Designing a nanobody against an Actinophytocola anti-anti-sigma factor

The target is an anti-anti-sigma factor from Actinophytocola, or possibly one domain of it. The site lies toward the C-terminal end of the chain, where two helices, a strand and the tail offer a mix of nonpolar side chains, arginines and exposed backbone. The binder is a 121-residue nanobody. Every structure and outcome here is a computed prediction, untested by experiment.

Target sequence: MTSTGPEKSSPVTILIDGASGISVTGILDATTLPELNRAVLEFFDRAAGSEIDVLTLDLSTVSACDGAASAAVRHAQSVCADRAMALRVVPSEAVRQVMAPRR

Starting nanobody: QVQLQESGGGLVQAGGSLRLSCAASGTISNVGAAGWYRQAPGKEREFVAAINMFEDPDYADSVKGRFTISRDNAKNTVYLQMNSLKPEDTAVYYCAVSLFDFEDLDQNPYWGQGTQVTVSS

Numbering runs sequentially along each chain and follows no antibody scheme. At the start, the binder's Met53 and Phe54 in CDR2 cover a nonpolar patch formed by the target's Val73, Val89, Pro91 and Met99, while the binder's Asp56 and Asp58 pair with the target's Arg96 and Arg103. Each mutant is made from, and compared with, the best design so far, called the parent.

The mutant G32L, F54Y, D58S is a far poorer predicted binder. It has no reliable pose, so its contacts cannot be read. In the parent, Gly32 of CDR1 grazes the target's Gln77, Phe54 lies on the nonpolar patch, and Asp58 forms its salt bridge. Added bulk, a new hydroxyl and a lost charge could each contribute.

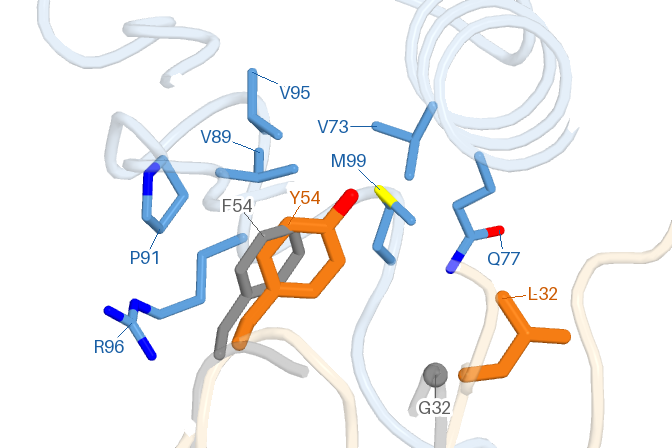
F54Y and G32L laid onto the parent's pose near the target's Gln77, Val89, Pro91 and Met99, with old side chains gray, new ones orange and target residues blue. Throughout, dashed lines are the polar contacts of just the one model drawn; the text follows the consensus of the predictions, so the two can differ.

Combining N52L, F54L and L99F is also predicted to bind much worse, again without a dependable pose. The swaps remove a small polar CDR2 residue beside the target's Met99 to Pro101, take away the ring at position 54, and enlarge a CDR3 residue whose backbone hydrogen-bonds to the target's Gln77. Their effects cannot be separated.

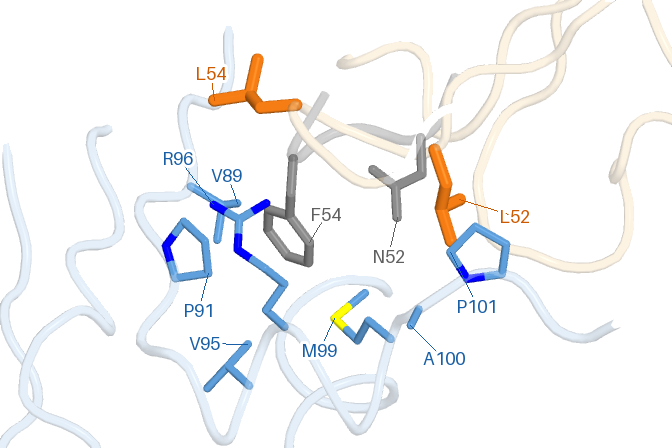
F54L and N52L laid onto the parent's pose, with the target's Val89, Pro91, Met99 and Pro101.

A33L, in CDR1, outperforms the parent in silico. Alanine makes no steady contact, whereas leucine reaches the target's Pro101, whose ring suits a nonpolar partner. The pose shifts: the binder's Asn52 also settles against Pro101, and its Phe102 leaves that proline for the target's Ser70 and Val73. The gain probably reflects both the new contact and this rearrangement. The mutant becomes the parent.

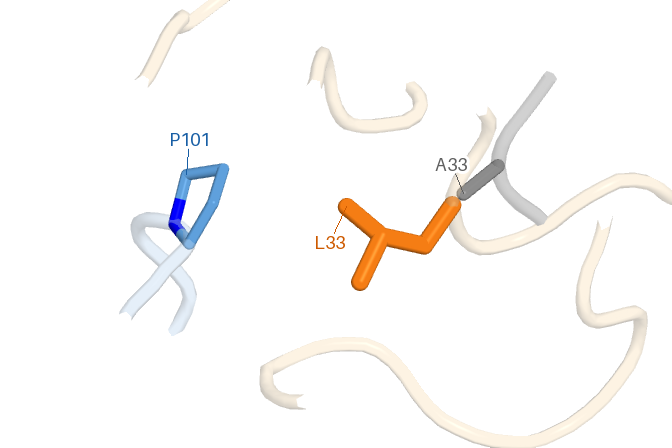
A33L beside the target's Pro101.

N30H, also in CDR1, is a much poorer predicted binder. Asn30 hydrogen-bonds to the target's Gln77 and to the backbone of its Leu87. Histidine bonds to and rests against Gln77 but gives up Leu87. Farther away, the binder's Phe102 loses the target's Ser70, and its Glu103 loses a backbone bond to the target's Arg102. In this parent, the swap seems to disturb more than its own surroundings.

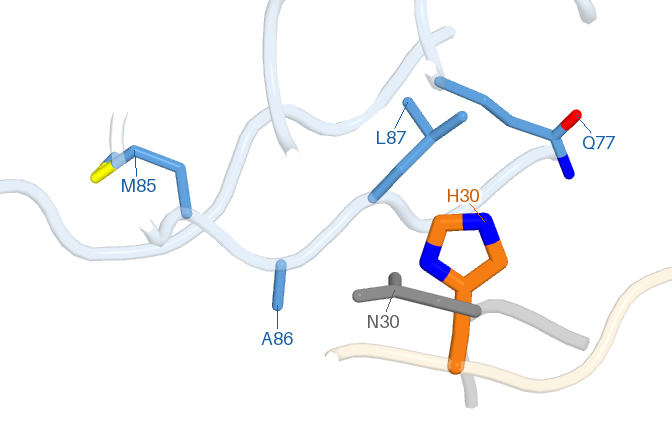
N30H with the target's Gln77, Met85 and Leu87.

Together, V31S, P57I and D101E underperform in silico. All three positions sit at the margin of the parent's interface. The binder's Ser31 makes no steady contact, Ile57 only brushes the target's Pro101 as proline did, and Glu101 reaches the target's Met99. CDR2 gains contacts with the tail, but the binder's Phe102 comes off Val73 and Met99, and Phe54 loses its backbone bond to the target's Arg96. That trade may explain the decline.

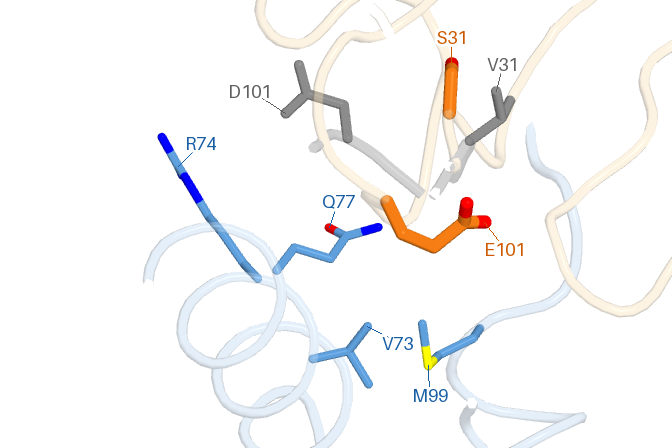
D101E and V31S with the target's Val73, Arg74, Gln77 and Met99.

The mutant carrying F54Y, D101I and F102I is predicted to bind worse. The binder's Tyr54 hydrogen-bonds to the backbone of the target's Val89, Ile101 reaches Leu87 and Val89, and Ile102 keeps the partners that phenylalanine had. However, the pose shifts, the binder's Met53 leaves the target's Val73 and Val89, and its Asn52 loses a bond to the backbone of Met99. The new contacts apparently fail to repay those that CDR2 loses.

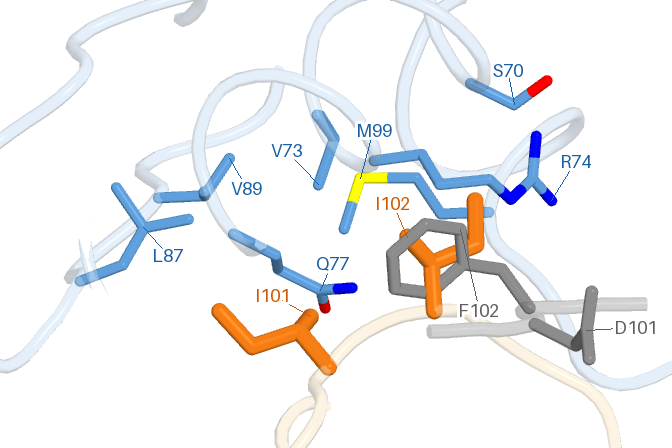
F102I and D101I with the target's Ser70, Val73, Gln77, Leu87, Val89 and Met99.

With V31S, P57M and D101W, predicted binding is far worse. The binder's Trp101 lies against the target's Val73 and Val95, Ser31 meets Val89, and Met57 has no steady partner. In the shifted pose, CDR1 gains bonds to the target's strand, but the binder's Leu33, Asn52 and Met53 lose Pro101, Met99 and Val73, respectively. The large indole may be competing with CDR2 for the patch, though it is not tested alone.

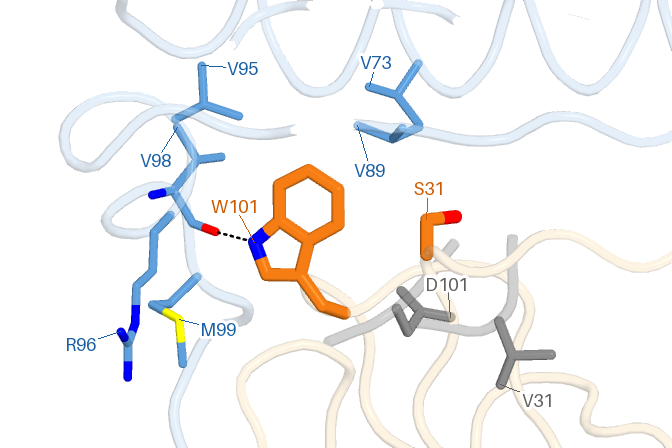
D101W and V31S near the target's Val73, Val89, Val95 and Val98, with the old binder laid onto the new pose.

Y59F, which removes a hydroxyl in CDR2, is a poorer predicted binder. Neither residue touches the target steadily, so the contacts do not explain the result.

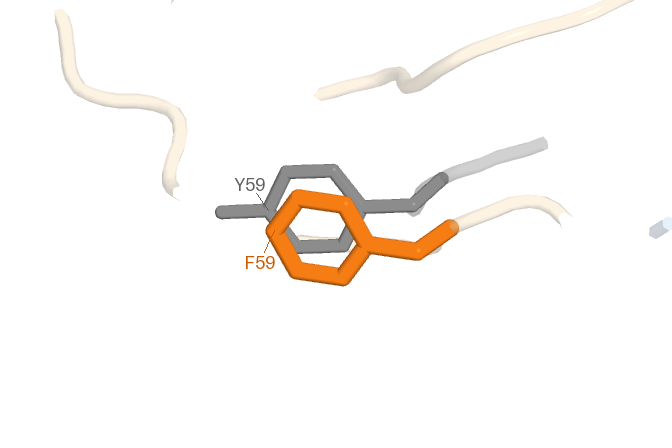
Y59F, with no target residue close enough to be drawn.

L99I, in CDR3, underperforms the parent in silico. The backbone bond from the binder's Leu99 to the target's Gln77 disappears. Its neighbor Phe100 also loses Gln77, and Phe102 loses Ser70 and Val73, despite small gains in the other loops. In this parent, the swap seems to change how CDR3 lies along the helix.

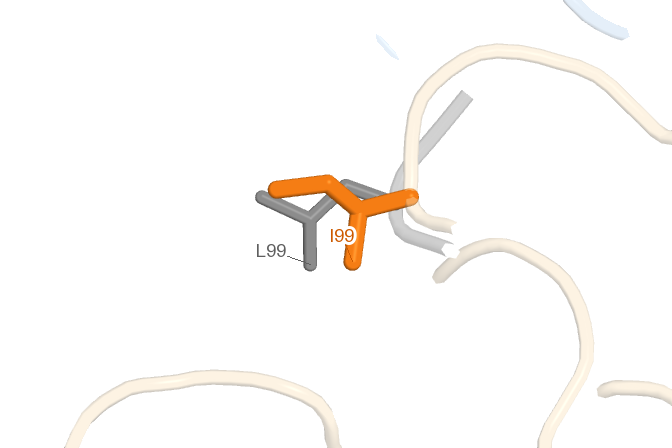
L99I with the old binder laid onto the new pose and no target residue near enough to be drawn.

M53V is predicted to bind far worse, and no trustworthy pose emerges. The binder's Met53 spans the target's Val73 and Val89, linking helix and strand. Valine is nonpolar too, but short and branched, which suggests that this position needs methionine's reach and flexibility.

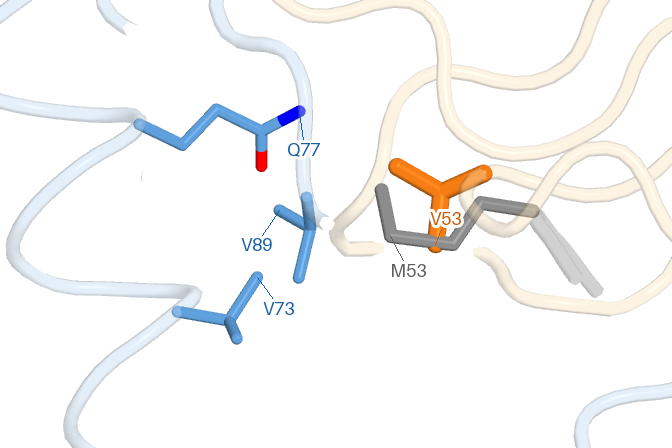
M53V with the target's Val73, Gln77 and Val89.

E103R, a charge reversal in CDR3, gives a better predicted binder. Glutamate hydrogen-bonds to the target's Ser70 and pairs backbone to backbone with the target's Arg102. Arginine keeps that pairing, lies against Arg102, and trades Ser70 for bonds to the backbone of Val98 and Ala100. Its long side chain can donate hydrogen bonds to exposed carbonyls, which plausibly outweighs having two positive charges close together. This mutant is the new parent.

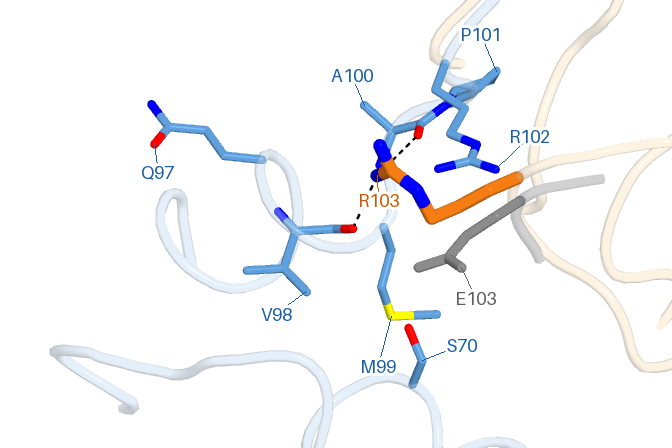
E103R with the target's Ser70, Val98, Ala100 and Arg102.

F54Y on its own is a far poorer predicted binder and has no dependable pose. The binder's Phe54 sits among the target's Val89, Pro91, Val95 and Met99, where a hydroxyl is probably costly to accommodate. Tyrosine did find a backbone partner in one earlier mutant, but that came with other swaps, a shifted pose and a worse outcome.

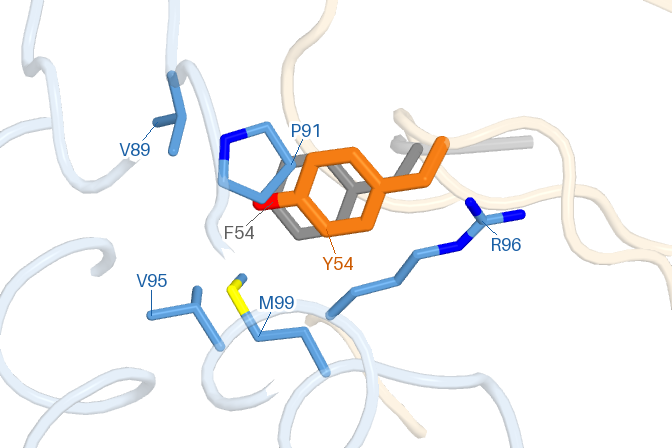
F54Y with the target's Val89, Pro91, Val95 and Met99.

The CDR3 swaps S98G, F100W and R103L underperform badly in silico. Position 98 makes no steady contact either way. The binder's Trp100 only skims the target's Arg74, where phenylalanine held both Arg74 and Gln77. Leu103 rests on Arg74 and gives up arginine's bonds to the tail. The binder's Phe102 also loses Ser70 and Val73, and its Asp106 loses a salt bridge to the target's Arg103, although Asp58 gains one. CDR3 appears loosened at both ends, with no single swap clearly responsible.

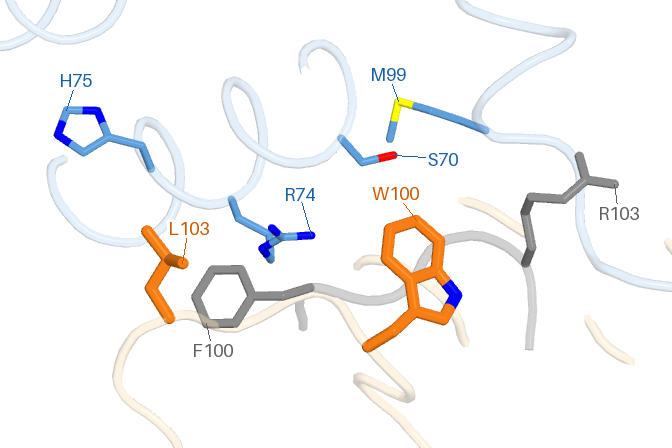
F100W and R103L near the target's Ser70, Arg74 and Met99, with the old binder laid onto the new pose.

The combination N30S, D58N, F100N is predicted to bind better. The binder's Ser30 gives up asparagine's bonds to the target's Gln77 and Leu87, and Asn100 keeps Arg74 while releasing Gln77. The binder's Asn58 moves from the target's Arg103 to rest on Pro101 and bond to the backbone of Arg102. Meanwhile, the binder's Arg103 and Leu105 form backbone bonds with the target's Arg103, and its Asp104 forms a salt bridge with the target's Arg102. A closer hold on the tail is the likely benefit, though no one swap can be credited. All three are carried forward.

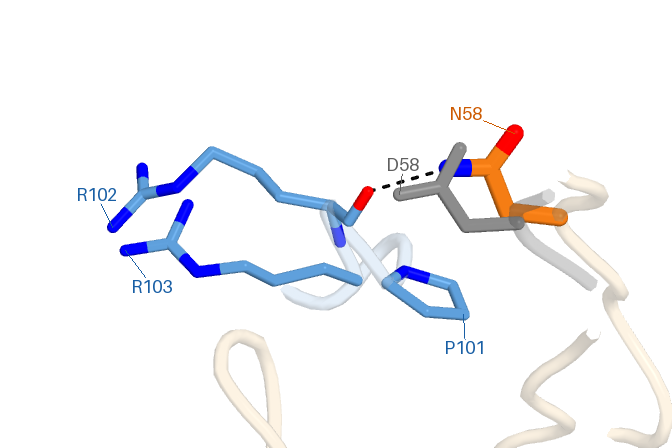
D58N with the target's Pro101, Arg102 and Arg103.

S30H leaves predicted binding about the same. Serine grazes the target's Gln77, histidine grazes Gln77, Ala81 and Met85, and the binder's Asn100 stops resting on Arg74. Histidine was costly here earlier, but this parent has no bond from position 30 to Leu87 left to lose, which may account for the difference. The parent keeps serine.

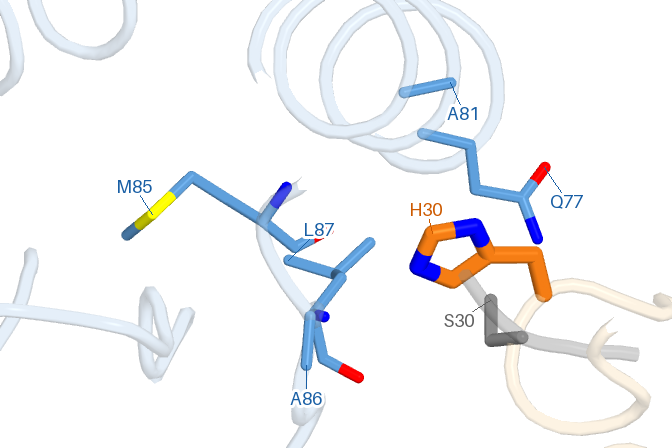
S30H with the target's Gln77, Ala81 and Met85.

D56Y makes a much poorer predicted binder. The binder's Asp56 forms a salt bridge with the target's Arg96, while tyrosine merely lies against Arg96 and Ala100. The binder's Asn100 again eases off Arg74, but that also happened without penalty in S30H, so the lost charge pair is the likelier cause.

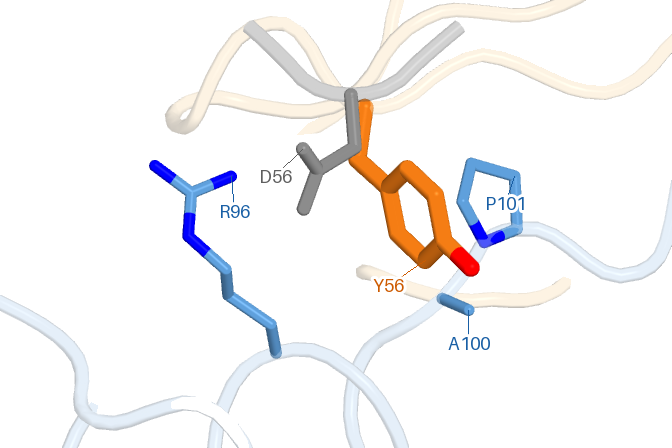
D56Y with the target's Arg96, Ala100 and Pro101.

R103D is predicted to bind far worse. An acid might seem suited to the target's Arg102, yet aspartate hardly reaches it, and the bonds to the tail's backbone vanish. The binder's Leu33, Asn52 and Phe54 also lose the target's Pro101, Met99 and Val95, respectively. Since glutamate held a backbone bond here in earlier parents, reach and hydrogen-bond donation seem to matter more than charge alone.

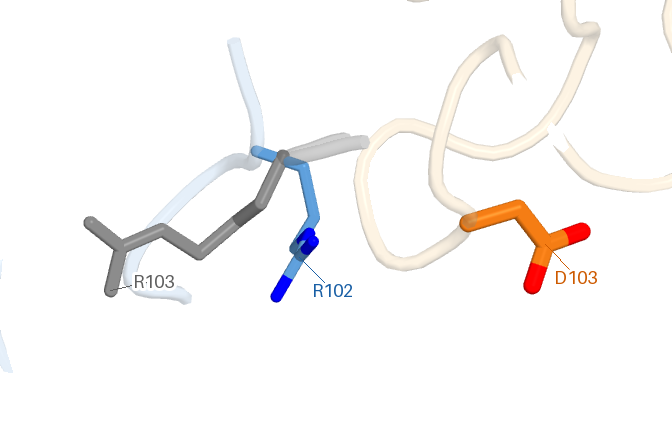
R103D beside the target's Arg102, with the old binder laid onto the new pose.

L99V performs about as well as the parent in silico. Both residues only brush the target's Gln77, and the binder's Asn100 no longer rests on Arg74. Unlike the parent of L99I, this one has no backbone bond from position 99 at stake, which may be why a similar swap is tolerated. Leucine stays.

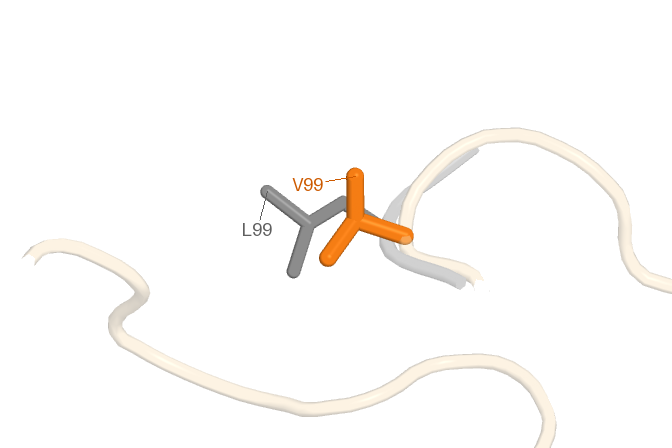
L99V, with no target residue within drawing range.

The best design carries N30S, A33L, D58N, F100N and E103R. It is a far better predicted binder than the starting nanobody, and its interface is modelled with confidence.

Final nanobody: QVQLQESGGGLVQAGGSLRLSCAASGTISSVGLAGWYRQAPGKEREFVAAINMFEDPNYADSVKGRFTISRDNAKNTVYLQMNSLKPEDTAVYYCAVSLNDFRDLDQNPYWGQGTQVTVSS

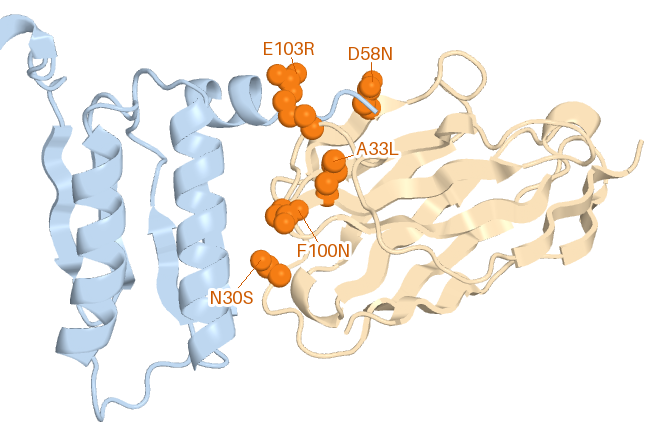
The whole final complex, with the target pale blue, the binder pale orange and side chains that differ from the start as orange spheres.

The predictions favor a binder that covers the target's nonpolar patch and holds its tail. On the patch, they favor a long, flexible Met53 across the target's Val73 and Val89, and the plain aromatic ring of Phe54 among Val89, Pro91, Val95 and Met99. The binder's Phe102 covers the adjoining helix from Ser70 to Gln77, and an acid at binder position 56 pairs with the target's Arg96.

Along the tail, the predictions favor leucine at binder position 33 against the target's Pro101, which the binder's Asn52 and Asn58 also contact while bonding to nearby backbone. Binder position 103 does best with arginine, a long hydrogen-bond donor. The binder's Leu105 extends the backbone pairing, and its Asp104 and Asp106 balance the target's terminal arginines.

Positions 30 and 99 tolerate the swaps tried in the final design, though they were sensitive in earlier parents. The predictions argue against shortening Met53, adding a hydroxyl to Phe54, trading Asp56 for an aromatic ring, putting aspartate at binder position 103 or removing the hydroxyl of Tyr59. They also disfavor gaining new contacts at the price of pulling the binder's Met53 or Phe102 off the target's Val73.